# Reading the interface of a minibinder against a YkgJ family protein

A phenylalanine projects from a helix of the target, a YkgJ family cysteine cluster protein from Acinetobacter, and the starting 64-residue minibinder gathered hydrophobic side chains around its ring.

Target sequence: MLTEYEKNDLKKYEETVTKHFKKRLRENRNPIFVINLSSDVHKMTDTLISSVKKKGIRFGCENGCSHCCNLRVESFAPEIFYIAKQIKSKMKSSELDILISKLTDYSDKAKNLKADQHFLPCIFLDKGKCSIYNFRPATCRKYNSLDAEICKEPFGSVPESSEIFLKGQLLFRSFMYSVAQRKMRADTHELGQSLLIALTDSSAEKRWSSGERVFPLLPEAI

Starting binder: MLIVKIPKGNAFDLLARGKFSFYDENGKVVATSEDLEVFKLSPDEEITEEQFKKVLKEVLKVLS

Modelled complex:
């Protein structure tokens, strides 16, 4: 059960992250600024993970572990555009063409797969390492199984710290609500299929910033 | 330490849409998503801030 200290810490955390994004977005309504605030979510997720590790909790997942890189990765529209912009800024045109070809093949395989059906190597997994590690999605940063052996199985459940789970949800949702208050979509989507659209449809970012849903829906309701 | 078991995957909306269970240090289930008033949302729905705060309040109440 949660102690009174832990409950109060969660409430304080909620207040802190809510106030942070409301403040950041109140003073700047530019869609590019909203997209770039995804880096705040990444840094705050890393800080959360570090703070839990400092309490002596040992995770089964360590840097270099790639078992979760076969699972479906969810993201939301501003983060998807953020990652696409990072990719475009770092890759040569020839490398980007190869990536788009790989994403096309991946998207054909990933289409309509539910979370418990999706077991496909992430296209960014290169020799056991994430090729976009520095700007990898918030969900990949938060994924910290307490048991490494369970991660080797393709499906099922993983044990996670309740602090990471609850604070991670508070963090992710506070950003999503602030985005939605700007009348931009904050739906969640499958990363690879969505990145293909963000990299190949030059109108998608403008349409999204005007309130359009530009990425495919997840196939399951639950 | 309180542990949550969540479905494998890098899901974004687990608290509002997912299936999860909380366990105490002895491996006993102390709460599940089925014991909570969790809104079942279709893929094209967004949870409102009010709905999420209600889910959070229920989770904290059950974990007390």
């Amino acid at each position: 059960m949660l102690t009174e200290y832990e409950k109060n810490d969660l409430k304080k955390y909620e207040e802190t992250v809510t106030k942070h994004f409301k403040k950041r977005l109140r003073e700047n309504r530019n869609p590019i600024f909203v997209i770039n605030l995804s880096s705040d979510v990444h840094k705050m997720t890393d800080t959360l993970i570090s703070s839990v590790k400092k309490k002596g909790i040992r995770f089964g997942c360590e840097n270099g572990c790639s078992h979760c890189c076969n699972l479906r990765v969810e993201s939301f529209a501003p983060e998807i555009f953020y990652i696409a912009k990072q990719i475009k800024s770092k890759m040569k045109s020839s490398e980007l063409d190869i990536l788009i070809s790989k994403l096309t093949d991946y998207s054909d395989k990933a289409k309509n797969l539910k979370a418990d059906q999706h077991f496909l190597p992430c296209i960014f997994l290169d020799k056991g390492k994430c090729s976009i590690y520095n700007f990898r999605p918030a969900t990949c940063r938060k994924y910290n199984s307490l048991d490494a052996e369970i991660c080797k199985e393709p499906f099922g459940s993983v044990p996670e710290s309740s602090e990471i789970f609850l604070k991670g949800q508070l963090l992710f949702r506070s950003f999503m609500y602030s985005v939605a208050q700007r009348k931009m979509r904050a739906d969640t989507h499958e990363l690879g299929q969505s990145l293909l659209i963000a990299l190949t449809d030059s109108s998608a970012e403008k349409r999204w910033s005007s309130g359009e849903r530009v990425f495919p829906l997840l196939p399951e309701a639950i | 330490m309180l542990i949550v078991k969540i479905p494998k995957g890098n899901a974004f909306d687990l608290l509002a849409r997912g299936k999860f269970s909380f366990y105490d240090e002895n491996g006993k289930v102390v709460a599940t998503s089925e014991d909570l008033e969790v809104f079942k949302l279709s893929p094209d729905e967004e949870i409102t801030e009010e709905q999420f705060k209600k889910v959070l309040k229920e989770v904290l109440k059950v974990l007390s």

That phenylalanine was target F165. Each trial mutated the running best binder, initially the starting design, and only improvements were carried forward. All structures and outcomes here were computed by structure prediction rather than measured, so real binding may differ.

## Trial 1

R17→K with F52→W was predicted to be neutral. The tryptophan, on the binder's second helix, kept the phenylalanine's contacts with target Q169, L170 and R173 but lost Y177, so the larger ring brought no evident gain. The lysine gave up only a glancing contact with target T188.

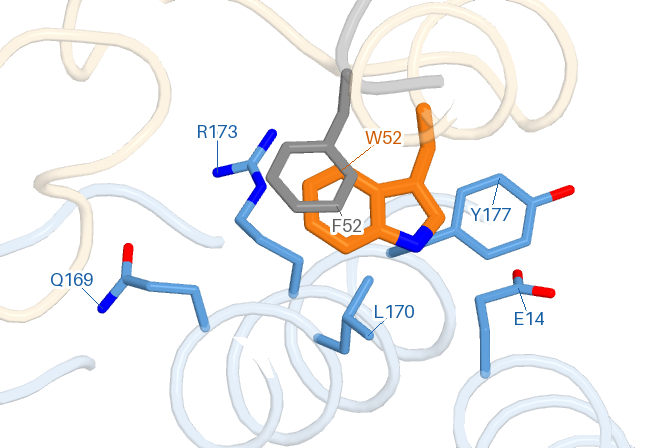
F52→W near target Q169, L170, R173 and Y177, with the old side chain gray, the new one orange and target residues blue. Dashes in these pictures mark polar contacts in a single prediction; the text follows the consensus of the predictions, so the two can differ.

## Trial 2

Predicted affinity fell with R17→K and F22→S. On the binder's second strand, F22 had rested against target S162 and F165, whereas serine made no lasting contact. Since R17→K had also appeared in a neutral pair, losing the aromatic ring was the likelier cause.

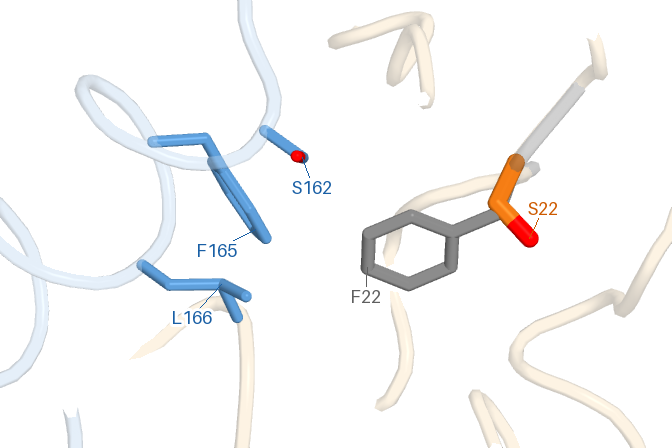
F22→S beside target S162, F165 and L166.

## Trial 3

L14→I with F52→H was predicted to be beneficial, and both entered the running best. Isoleucine preserved the binder loop's contacts with target F165 and Q169. Histidine left target Q169, L170 and R173 to lie against S174 and Y177. A smaller, polar ring may have suited those hydroxyl-bearing neighbours, though neither mutation was tested alone.

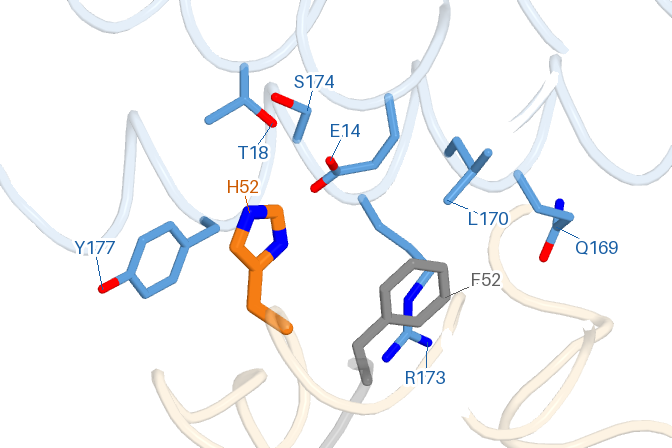
F52→H among target T18, L170, R173, S174 and Y177.

## Trial 4

V4→Y with L56→Q was expected to reduce affinity sharply. Binder V4 had paired its backbone with target E160 and touched F165, while binder L56 lay against target L10, K11, E14 and L170. The mutant could not be placed reliably on the target. Crowding by tyrosine or burial of polar glutamine could have been responsible.

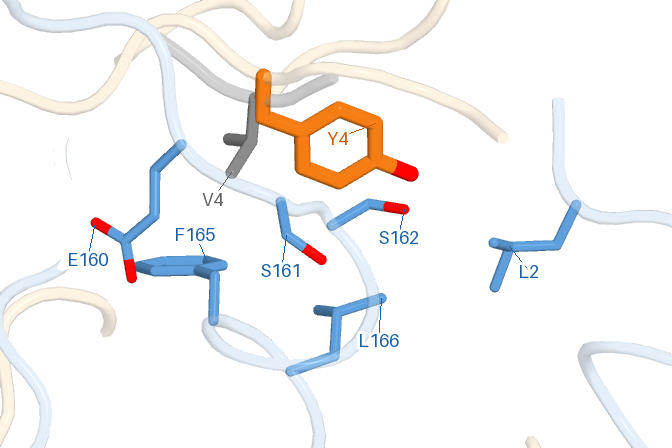
V4→Y near target E160, S162, F165 and L166.

## Trial 5

With P7→S and D13→S, predicted affinity rose, and both were kept. Binder position 7 still only grazed the target, while loop position 13 exchanged a salt bridge with target R173 for a hydrogen bond to E74.

The binder now sat differently than at the start. Its F12 lay by target C68 and Y143, and its I14 occupied the ring's former pocket by target F76 and F172. This arrangement may have mattered more than any single bond.

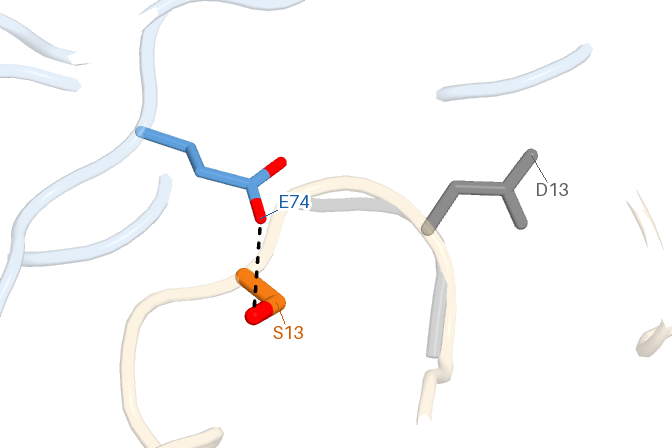
D13→S beside target E74, with the old binder laid onto the new pose.

## Trial 6

V4→L and F12→L together were predicted to be harmless, leaving the running best unchanged. Binder L4 preserved the strand pairing with target E160. On the binder's first helix, L12 retained target L71, V73, T139 and Y143 but lost C68 and C140, suggesting that a smaller hydrophobic residue could suffice.

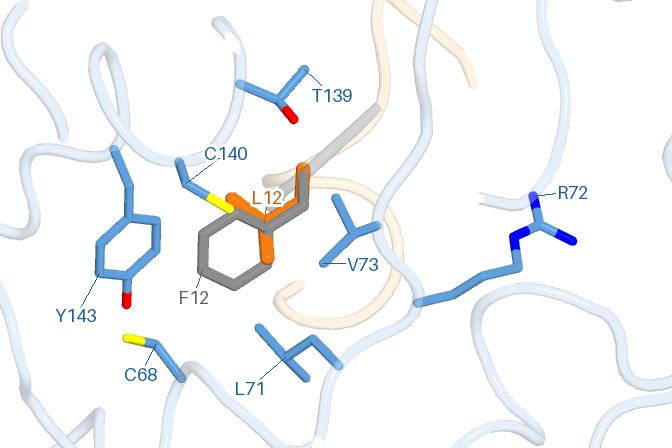
F12→L among target C68, L71, V73, C140 and Y143.

## Trial 7

Predicted affinity held steady with L15→M and E49→R. Methionine covered target R173 and M176 as leucine had. Binder position 49 leaned on target Y177 despite the reversed charge, so that contact probably depended little on charge.

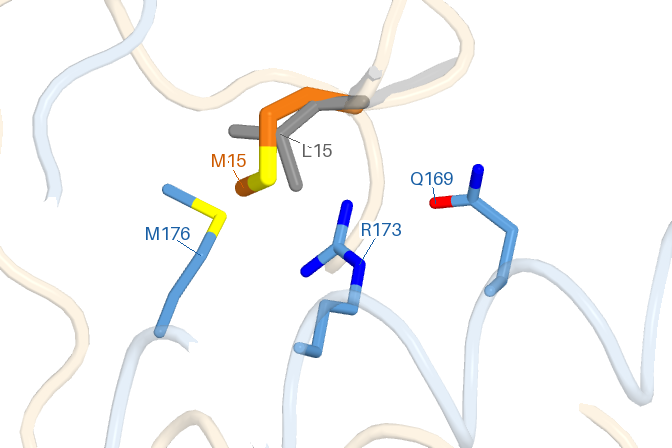
L15→M near target Q169, R173 and M176.

## Trial 8

The pairing of L2→M and P43→A was predicted to be neutral. Methionine maintained the backbone hydrogen bonds to target S162 and still touched target L2. Alanine, in a binder loop, kept target L218 but lost E220 and A221. New contacts elsewhere, including binder I47 against target R173, may have compensated.

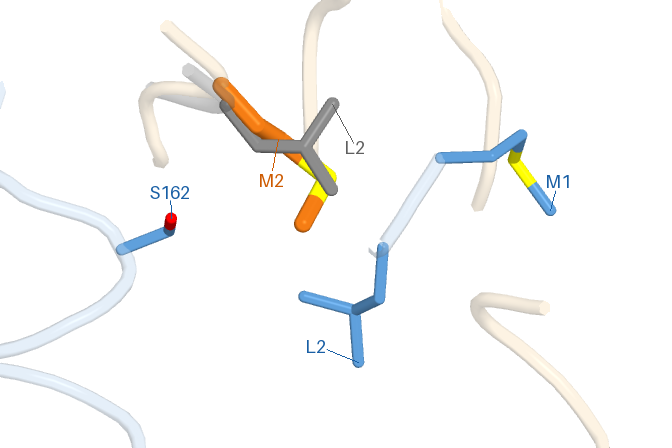
Binder L2→M beside target M1, L2 and S162.

## Trial 9

I14→G with T48→S left predicted affinity about the same. Glycine retained the backbone hydrogen bonds to target E74 and Q169 but surrendered all the packing around F76 and F172. Binder position 48 remained marginal to target Y177. The contacts did not explain why removing so much packing cost so little.

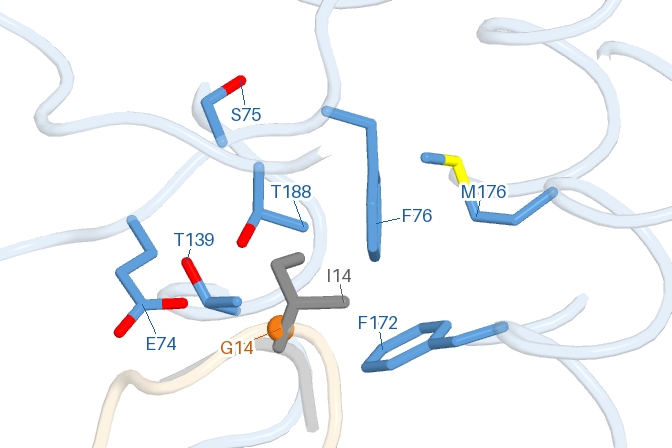
I14→G among target E74, F76, T139, F172 and T188.

## Trial 10

I6→R with K19→P was expected to enhance affinity, and the pair joined the running best. On the binder's first strand, arginine kept the backbone pairing with target V158 and the contact with F165. It added a salt bridge to target E160, plausibly outweighing repulsion from nearby K142. Binder S7 also gained a hydrogen bond to target D116. Position 19 had no stable target contact before or after, though proline might have stiffened its loop.

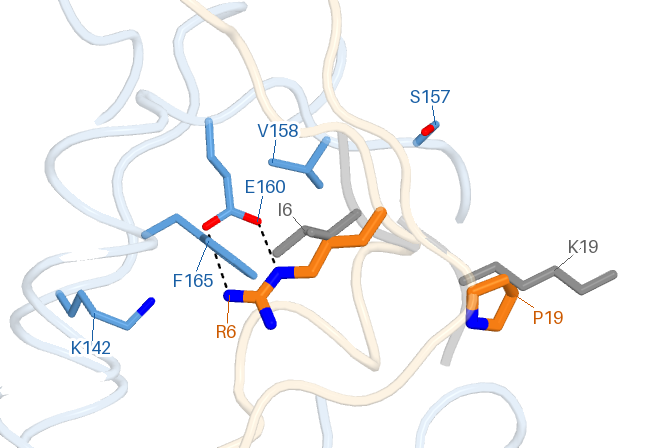
I6→R and K19→P, with target K142, V158, E160 and F165.

## Trial 11

K8→M and G9→Y, both on the first helix, were predicted to be neutral together. Lysine had donated hydrogen bonds to the target backbone at I150, C151 and E153. Methionine replaced these with broader packing, while tyrosine reached target A115, D116 and F155. The added surface may have offset the lost polar bonds.

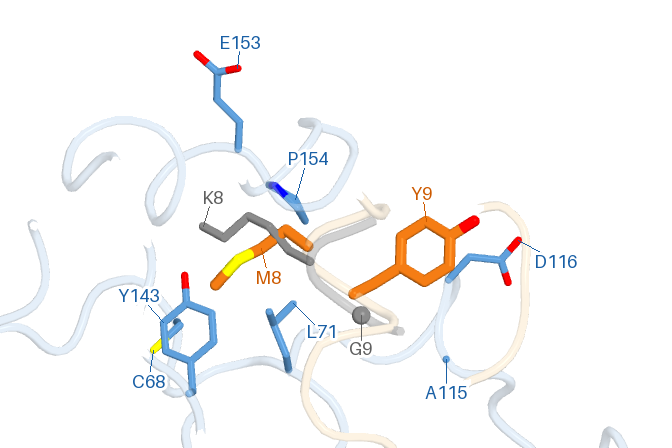
K8→M and G9→Y near target L71, A115, D116, Y143 and P154.

## Trial 12

F20→I with E46→F was predicted to be deleterious. Isoleucine still touched target F165, and the new loop phenylalanine reached target R173 and M176, where glutamate had only brushed R185. However, binder L15 lost target R173 and binder A16 lost its packing against target Q169. The added ring may have displaced useful neighbours, or isoleucine may have covered F165 less well.

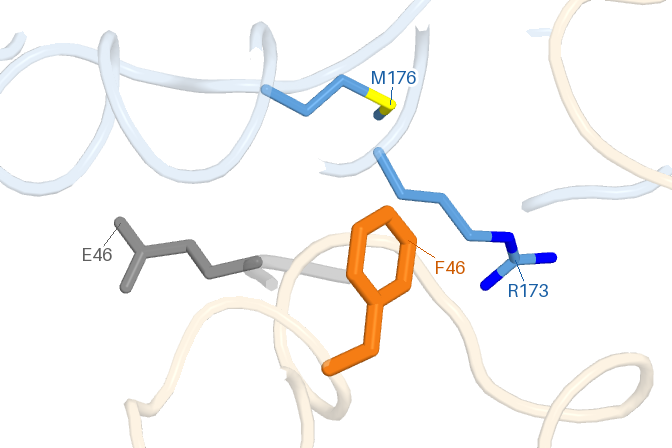
E46→F beside target R173 and M176, with the old binder laid onto the new pose.

## Trial 13

Little changed in predicted affinity after S7→D and L56→I. Aspartate lost serine's hydrogen bond to target D116, suggesting that this bond was dispensable. Isoleucine lost target E14 but kept a hydrophobic surface against target L10 and K11.

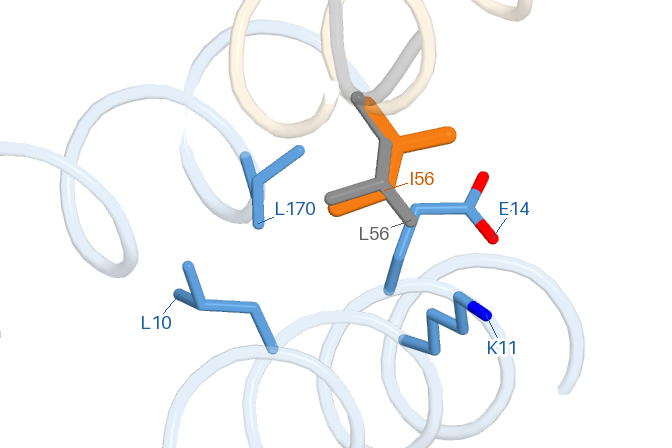
L56→I facing target L10, K11, E14 and L170.

## Trial 14

R17→M with V62→L was predicted to be harmful. Binder R17, peripheral at the start, by now formed a salt bridge with target E74 despite the nearby positive charge of target R72. Methionine found no steady partner, and binder position 62 only skimmed target M1 either way. The lost salt bridge was therefore the more plausible cause.

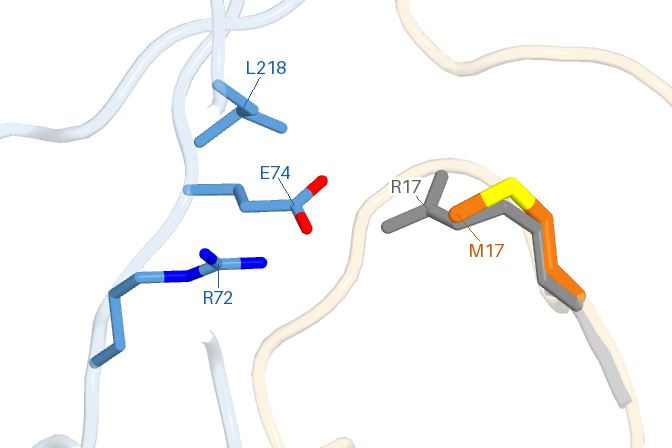
R17→M near target R72, E74 and L218.

## Trial 15

L2→A with L63→R lowered predicted affinity. These leucines, at opposite ends of the binder, had both pressed against target L2. Alanine kept its backbone bonds to target S162 but lost the packing. Arginine traded packing and a backbone bond for a salt bridge with target E6, apparently too little to repay the combined losses.

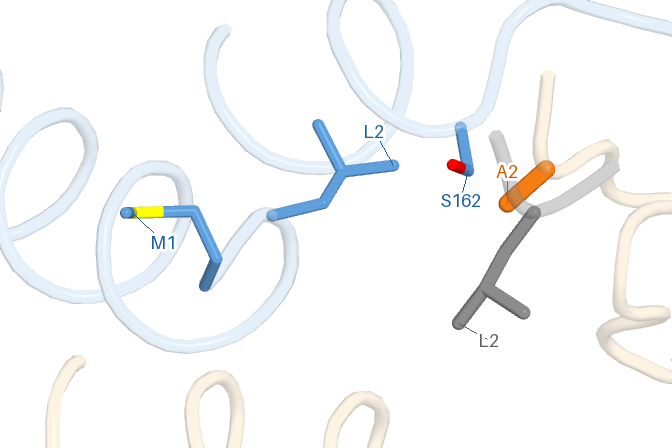
Binder L2→A beside target M1, L2 and S162.

## Trial 16

F12→L with L60→I was predicted to be harmless but offered no gain. Leucine again lost target C68 and C140 while holding the rest of its pocket and the backbone bond to E74. Isoleucine matched the old contacts with target K7 and K11, whose long side chains offer nonpolar surface.

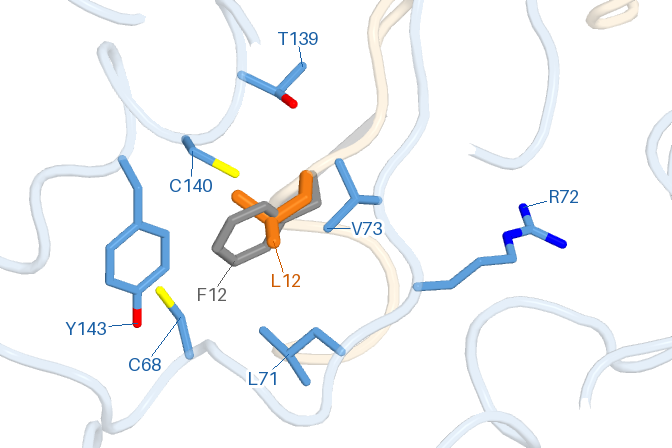
F12→L among target C68, V73, T139, C140 and Y143.

## Trial 17

A16→L with R17→D was expected to reduce affinity. Leucine still touched target F165 and Q169, but the loop's backbone hydrogen bond from this position to Q169 disappeared. Aspartate lost the salt bridge to target E74 and sat near the similarly negative E220. Either change could have contributed.

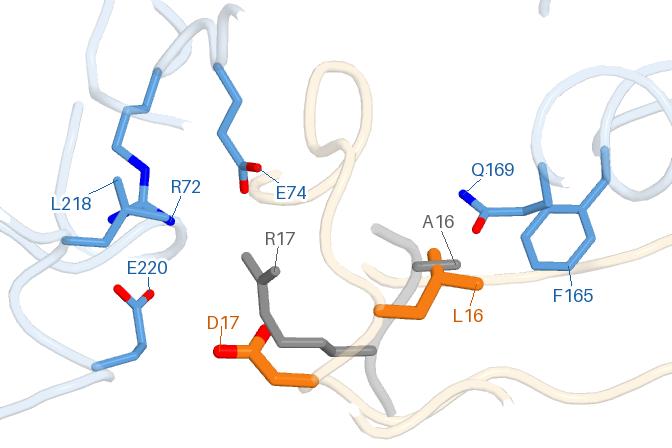
A16→L and R17→D near target E74, F165, Q169 and E220.

## The overall best

The design from trial 10 finished as the best, with predicted affinity far above that of the start. It carried I6→R, P7→S, D13→S, L14→I, K19→P and F52→H.

Final binder: MLIVKRSKGNAFSILARGPFSFYDENGKVVATSEDLEVFKLSPDEEITEEQHKKVLKEVLKVLS

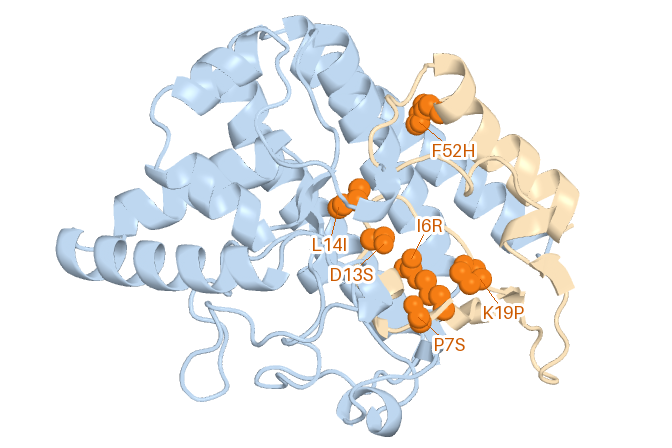
The final complex, with the target pale blue, the binder pale orange and side chains that differ from the start as orange spheres.

## What this target wants

The predictions favored a binder anchored through backbone bonds from positions 2, 4 and 6 to target S162, E160 and V158. Around target F165, they favored an aliphatic residue at binder position 4 and phenylalanines at 20 and 22. Hydrophobic side chains at binder positions 2, 12, 15, 56, 60 and 63 extended the interface, and several tolerated conservative swaps.

Among polar residues, the predictions favored arginines at binder positions 6 and 17, facing target E160 and E74, with serine at 13 and histidine at 52. They disfavored designs that shortened binder positions 2 or 22, added substantial bulk at 4, 16 or 46, made 56 or 63 polar, or removed the positive charge at 17. Because mutations came in pairs, each single-position preference remained an inference.